Q: The target is acyl carrier protein from Lactobacillus acidophilus: MSEEEIFNKIKDLIADNFEVDKDSITENTNFMNDLDADSIDLVEFILQLEDEFGAEIPDDEAEKIKTVGDAVSYIKSHQG

The starting design is a 74-residue minibinder: SNAAEIRSFKRNLPKLERQVDPKNPEGVAVLKKLQDALAATPDDFDSRQAVITILNIIYELARKIKAYKAKLAQ

Co-folded model of the target and the binder:
Amino acid sequence: MSEEEIFNKIKDLIADNFEVDKDSITENTNFMNDLDADSIDLVEFILQLEDEFGAEIPDDEAEKIKTVGDAVSYIKSHQG
Amino acid sequence: SNAAEIRSFKRNLPKLERQVDPKNPEGVAVLKKLQDALAATPDDFDSRQAVITILNIIYELARKIKAYKAKLAQ
Repeated sequence: MSEEEIFNKIKDLIADNFEVDKDSITENTNFMNDLDADSIDLVEFILQLEDEFGAEIPDDEAEKIKTVGDAVSYIKSHQG
Repeated sequence: SNAAEIRSFKRNLPKLERQVDPKNPEGVAVLKKLQDALAATPDDFDSRQAVITILNIIYELARKIKAYKAKLAQ
């Protein structure tokens, strides 16, 4: 997958999980600061990422995901 | 802050409790582990290690809930 395809899929997941406008999301969007996500919301989102991309995200790597761009970078670097 | 995350975990614990089916023994067991860990952690405990420990239990619980729901859907 290209980075743009990954980003578009991640935007869809965020819009579904956080009830926000997909078009308002950028790579710099911060889950906790910009989307009012708590840590449990982020845990649930991480599990959705695993399902969408067929990935495993260890807890210590997941803890480093703070922005949408972090999520995109992780998926891009761990495809396959 | 780490203390704020601890308080958020405690505030949101009922959300997770409602998702655990009593007939899901693995979910029930991990929920108890989470409840015990939060009960042992002060509301103002500013420790990154405590946050990570509790997050790992929350990940474990979320995976057990998901697996059980997938089993029921079959």

Where do they meet?

A: On a largely helical patch of the target, where hydrophobic I40, V43 and L47 lie among acidic residues. The binder's first helix sits by target D38, S39 and I40, while its third runs across V43 and L47 and forms salt bridges with target E50, D51 and E63. All structures and binding effects here are computed, and would need confirming by experiment.

Q: Would the S8N/Q19R/N56R variant outcompete the starting design?

A: No, it is predicted to lose heavily. The original residues only graze target D38, E44 and D59, respectively, yet the variant cannot be placed reliably on the target. Such marginal contacts don't explain the loss.

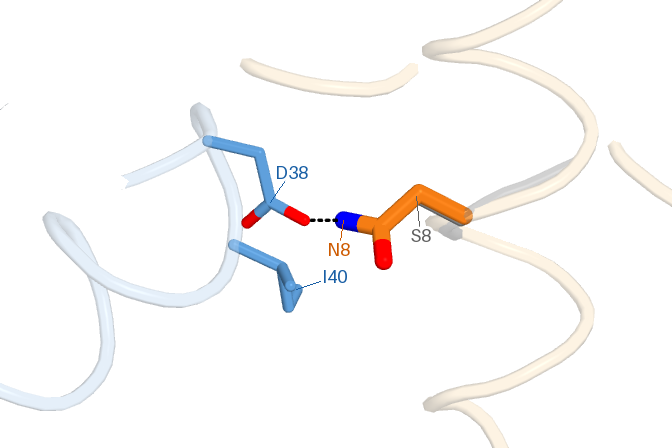
S8N near target D38 and I40, old binder overlaid on the new pose, with the old side chain gray, the new orange and target residues blue. Throughout, dashed lines are the polar contacts of just the one model drawn; the discussion ignores those that don't recur across predictions.

Q: After S8D/F9Y/Y59K, does the binder bind more or less avidly?

A: More avidly, by prediction, making this the running best. In the first helix, D8 gains hydrogen bonds to target S39, and Y9 still rests against that serine. In the third, Y59 lay against target V43, I46, D59 and A62; K59 instead bridges to E50 and D59, hydrogen-bonds to the I57 backbone and touches V43 and L47. Lysine plausibly suits a greasy patch rimmed with acids, but the pose shifts and no edit is isolated.

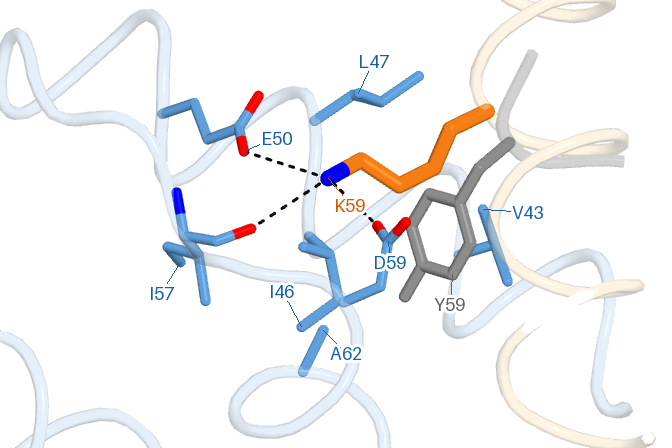
Y59K among target V43, L47, E50, I57 and D59.

Q: Is the E5Q/I52N/K59A variant a tighter or a looser binder than the running best?

A: Much looser, as modelled, with no dependable placement. It removes binder E5's charge pairing with target K66, I52's hydrophobic bulk against target D59, D60 and E63, and the K59 network. Any of these could matter.

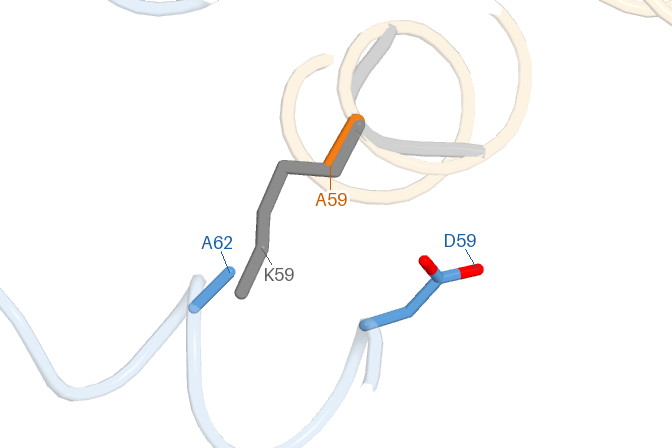
K59A near target D59 and A62, old binder overlaid on the new pose.

Q: With N56K/I58Y, does the binder attach better than before?

A: No, predicted binding is about as before, so neither edit is kept. Binder K56 still touches target D59 but loses asparagine's hydrogen bond, while Y58 covers target I40 and V43 as isoleucine did.

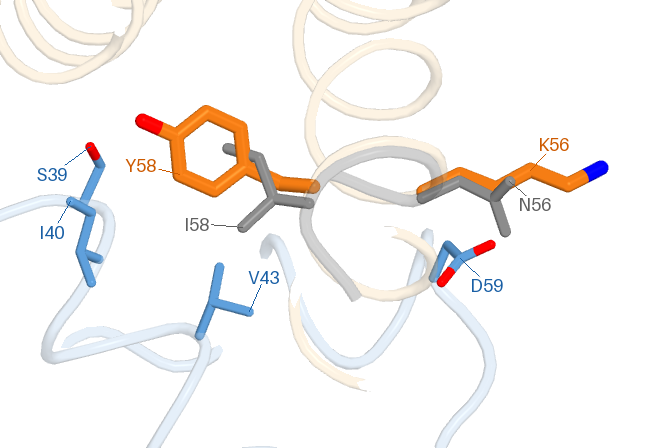
I58Y and N56K with target I40, V43 and D59.

Q: Were the binder to carry L55I/K71L, how would it fare?

A: Likely on par with the running best, which stays. Binder I55 keeps leucine's contacts with target D59, A62 and E63 and adds V43, without evident benefit. Position 71 makes no lasting contact either way.

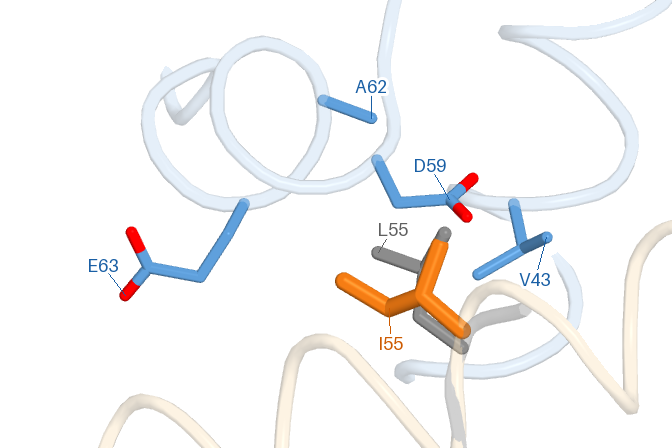
L55I with target V43, D59, A62 and E63.

Q: Would L55I/A62L outcompete the running best?

A: Plausibly not; they are modelled as evenly matched, and the pair is set aside. Binder A62 only brushed target L47, whereas L62 lies against V43, E44 and L47. However, binder I55 now scarcely reaches target D59, and R48 loses its hydrogen bond to target D60, so gains and losses may cancel.

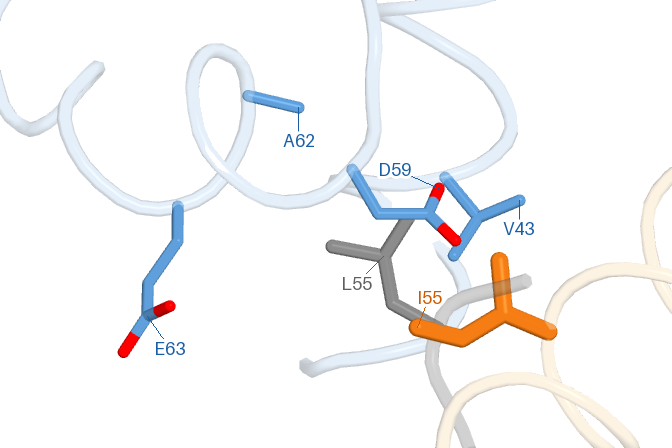
L55I beside target V43, D59, A62 and E63.

Q: After D8L/V51H/R63H, is binding more or less avid?

A: Far less avid, the prediction says, and no convincing complex emerges. Leucine cannot supply binder D8's side-chain hydrogen bonds to target S39, and mostly neutral histidine is probably a poor substitute for R63 opposite target E50. Binder V51 only skimmed target E63. The blame cannot be apportioned.

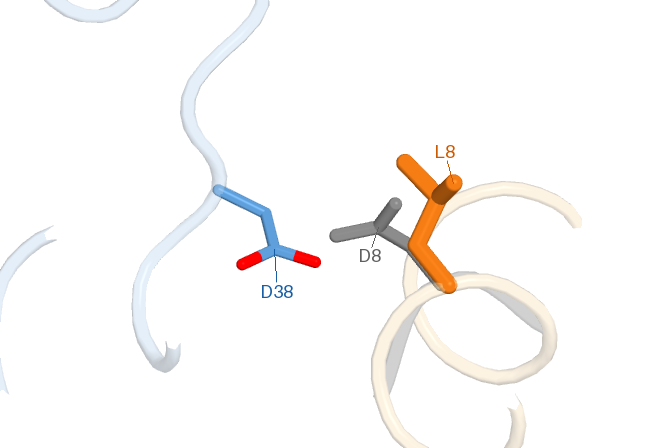
D8L near target D38, old binder overlaid on the new pose.

Q: Is E5A/Q19M tighter or looser?

A: Probably looser, though the prediction is uncertain. Binder A5 gives up the salt bridge to target K66, and M19, like glutamine, hardly meets target E44. Some packing by binder D8, L55 and K59 also disappears, despite new contacts elsewhere.

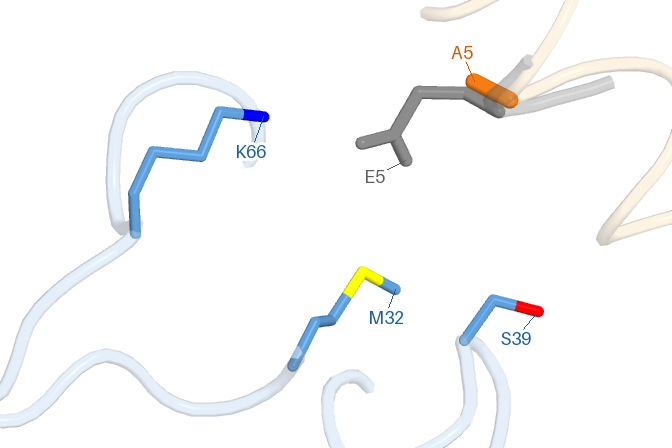
E5A with target M32, S39 and K66.

Q: Does E5A/A40R/A62L make the binder attach better?

A: Yes, it is predicted to attach better, and all three edits carry forward. Binder A5 loses its bridge again, and position 40, in the second helix, has no steady contact before or after. L62 reaches target V43, E44 and L47, which alanine left largely untouched. That added packing is a tempting explanation, but A62L brought no gain alongside L55I, so it cannot take sole credit.

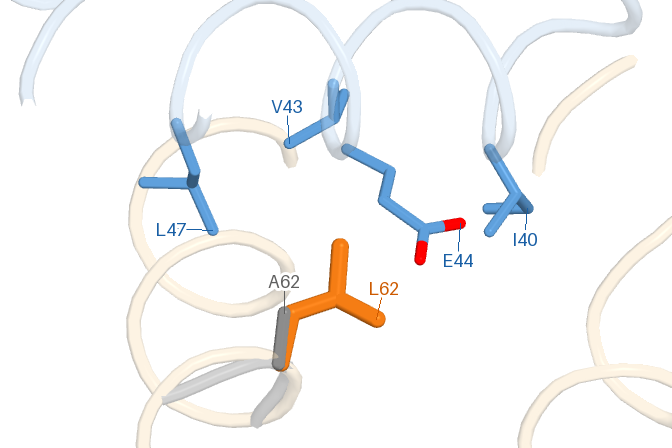
A62L with target I40, V43, E44 and L47.

Q: How would N12T/L55K fare against this running best?

A: Likely far worse. Binder T12 trades contact with target I40 for a hydrogen bond to S39. K55 gains a salt bridge to target D59 but loses leucine's packing against target A62 and E63. A charge pair may be poor compensation for hydrophobic contact here.

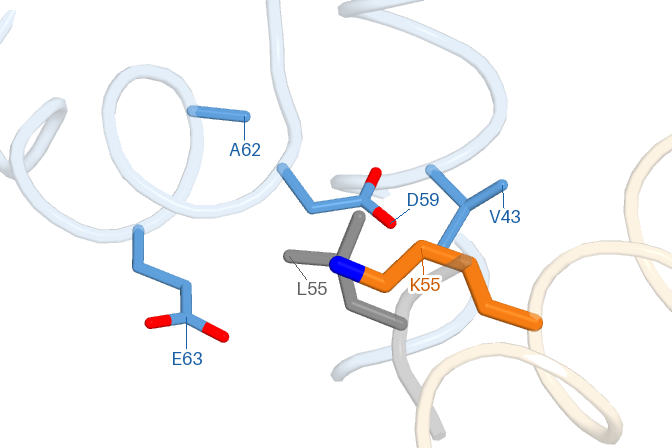
L55K with target V43, D59, A62 and E63.

Q: Would N56Y/K59W outcompete the running best?

A: No, it is expected to lose badly, and its position on the target is uncertain. Binder N56 hydrogen-bonded to target D59, and K59 paired with target E50 and D59. Two bulky, neutral rings probably fit this acidic spot poorly.

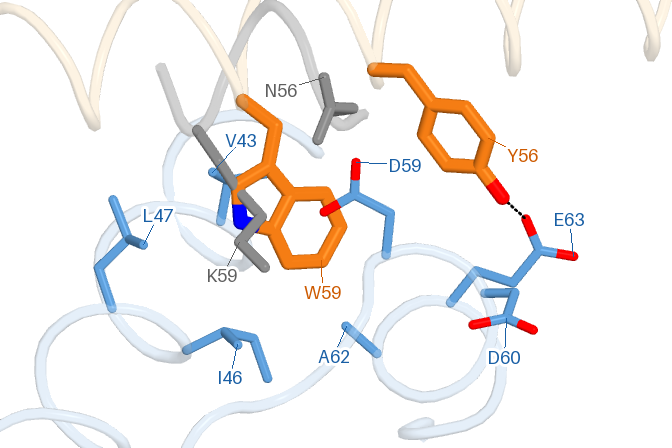
K59W and N56Y with target V43, L47, D59 and D60.

Q: After L55I/N56R, does the binder bind more or less avidly?

A: More avidly, it seems from the prediction, and this becomes the running best. Binder I55 exchanges target A62 for V43 while keeping D59 and E63. R56 rests against target D59 without asparagine's hydrogen bond. Its charge may suit the acidic surroundings, though no salt bridge appears. Both edits occurred in earlier variants that brought no gain, so context seems to matter.

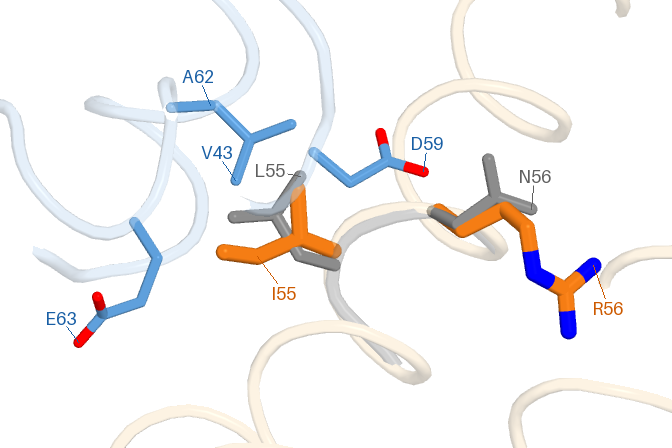
L55I and N56R with target V43, D59, A62 and E63.

Q: Is R48K/I58L/K59S tighter or looser?

A: Far looser, as computed. Binder K48 still touches target E63 but lacks arginine's salt bridge there and its hydrogen bond to the D60 backbone. S59 seems too short for lysine's network, merely brushing target V43, L47 and D59. Binder L58 adds contact with target I40, apparently too little to compensate.

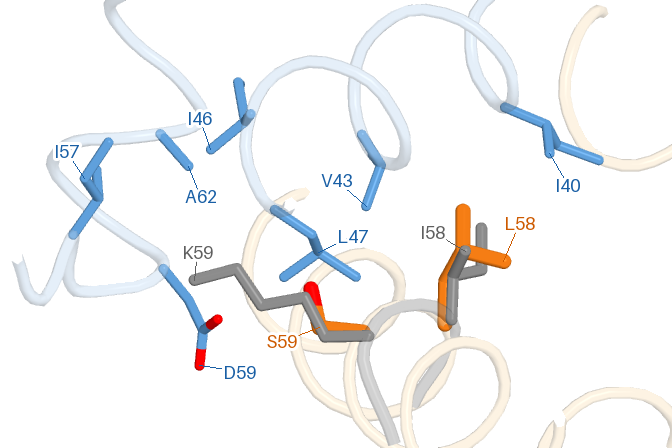
K59S and I58L with target I40, V43, L47 and D59.

Q: With R48Y/I55Y/I58F, does the binder attach better?

A: No, it is predicted to attach much less well. Binder Y48 loses arginine's polar links, Y55 loses target E63, and F58 touches target I40 instead of V43. Binder D8 also loses its hydrogen bonds to target S39, suggesting that bulk on the third helix disturbs the seating of the first.

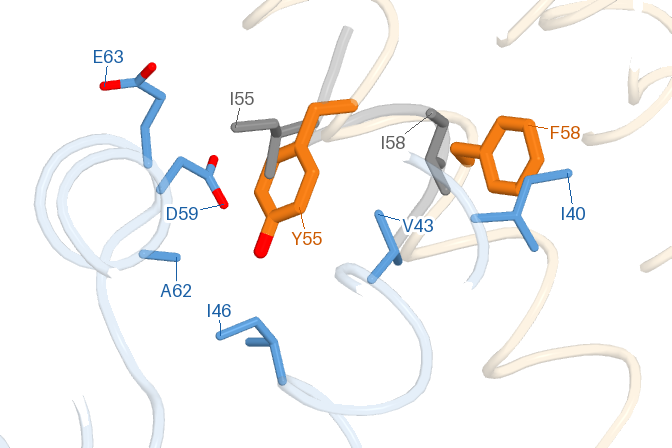
I55Y and I58F with target I40, V43, D59 and E63.

Q: Were the binder to carry D8H/I55R, how would it fare?

A: Likely far worse, with no trustworthy bound arrangement. The edits replace the aspartate that holds target S39 and put a long, charged chain where isoleucine nestled against target V43, D59 and E63. Either could be responsible.

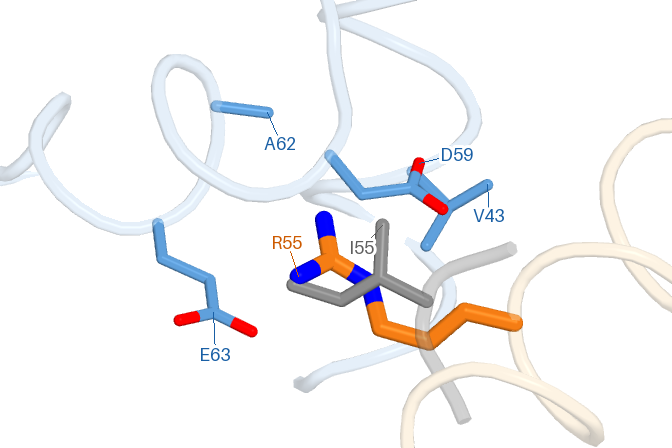
I55R with target V43, D59, A62 and E63.

Q: Would N12R/R48H/I52K outcompete the running best?

A: No, it is predicted to lose by a wide margin. Binder R12 and K52 gain salt bridges to target D38 and D60, respectively. But I52's packing on target D59, D60 and E63 goes, as does part of binder I55's, and H48 offers target E63 a hydrogen bond in place of a salt bridge. Close packing may be worth more here than added charge.

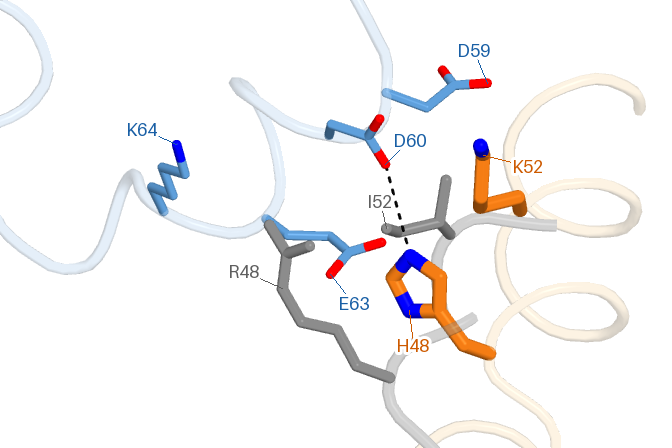
R48H and I52K with target D59, D60, E63 and K64.

Q: Is I52Y/R56Y/I58Y tighter or looser?

A: Much looser, by prediction. Binder Y52 and Y58 gain hydrogen bonds to target E63 and E44, but Y52 covers less than isoleucine did, and Y56 hardly reaches target D59. Binder D8 again loses its hydrogen bonds to target S39, perhaps because the rings alter how the helices sit.

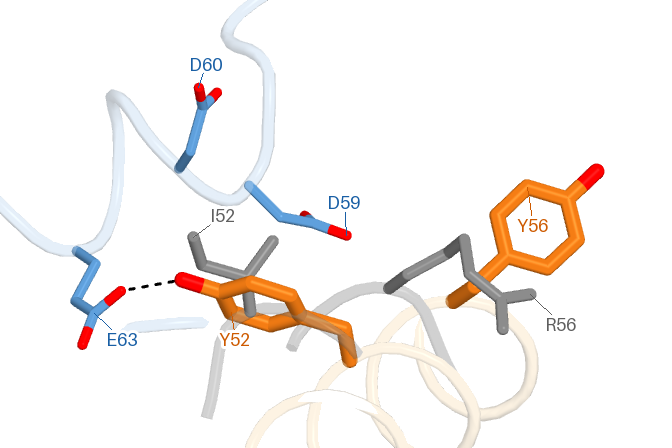
I52Y and R56Y with target D59, D60 and E63.

Q: After D21P/I58V, does the binder attach better than before?

A: Yes, modelled binding improves, and both edits are kept. Binder V58 retains isoleucine's contact with target V43, and Y9 now reaches target I40 and V43, although K59 loses its bridge to target E50. The smaller valine may make room for Y9. Binder position 21 lies in a loop with no steady target contact, and proline may stiffen it. Their contributions cannot be separated.

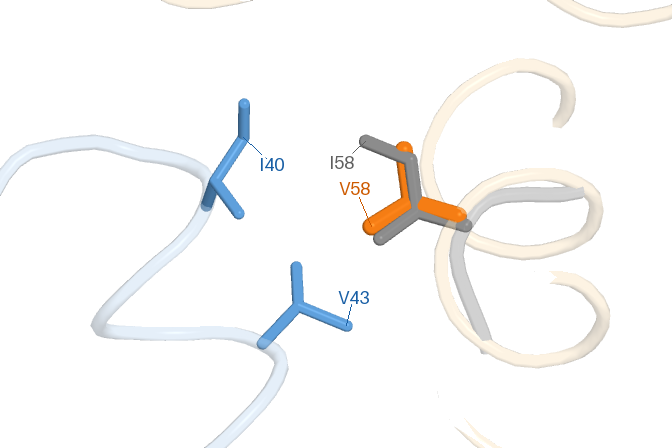
I58V with target I40 and V43.

Q: How would K59Y/L62K fare against the running best?

A: Likely far worse, with no clear way of docking. Restoring tyrosine removes the charge that binder K59 paired with target D59, while K62 puts a charge where leucine covered target V43, E44 and L47. Either change could spoil the fit.

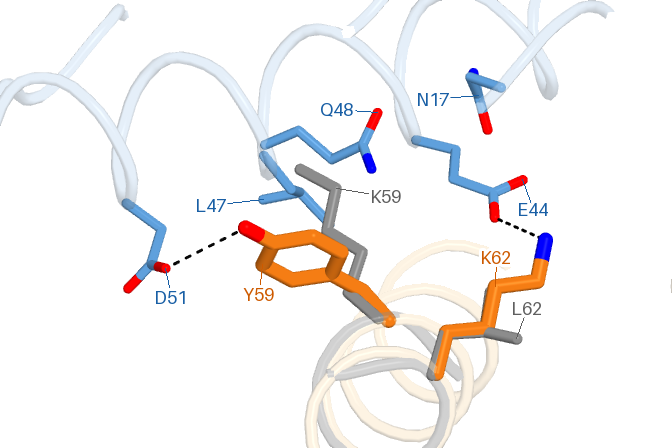
K59Y and L62K near target E44, L47, Q48 and D51, old binder overlaid on the new pose.

Q: Which design comes out best overall?

A: The one carrying E5A/S8D/F9Y/D21P/A40R/L55I/N56R/I58V/Y59K/A62L. It is predicted to bind far better than the start, with a confidently modelled interface.

Its sequence is: SNAAAIRDYKRNLPKLERQVPPKNPEGVAVLKKLQDALARTPDDFDSRQAVITIIRIVKELLRKIKAYKAKLAQ

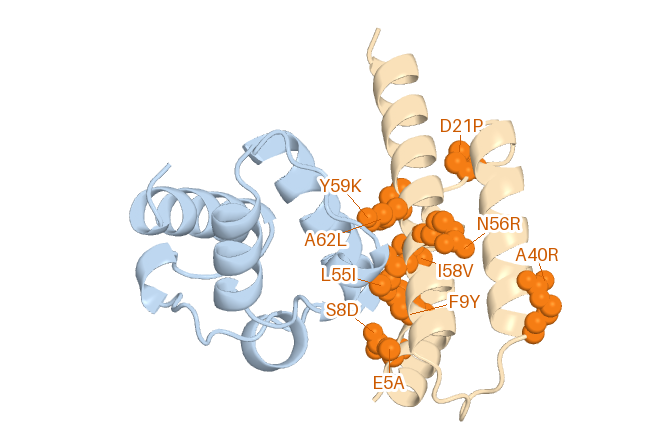
The whole final complex, target pale blue and binder pale orange, with side chains that differ from the start as orange spheres.

Q: What does this target want from a binder?

A: The predictions favor aliphatic side chains along the binder's third helix: I52 and I55 against target D59 and E63, a compact V58 on target V43, and L62 over target V43 and L47. Around these they favor well-placed positive residues, with binder R48 at target D60 and E63, binder K59 at target D59 and the I57 backbone, and binder R56 alongside. Binder R63 and K66 pair with target E50 and D51.

On the first helix, they favor D8 hydrogen-bonding to target S39, with Y9 and L16 covering target I40 and K15 pairing with target D38 and D41.

They disfavor variants that put charges at binder positions 52, 55 or 62, crowd several aromatic rings onto the third helix, or replace D8, R48 or K59. Since the edits come in groups, these preferences are inferences. Even on this acidic target, an extra salt bridge does not appear to make up for lost packing.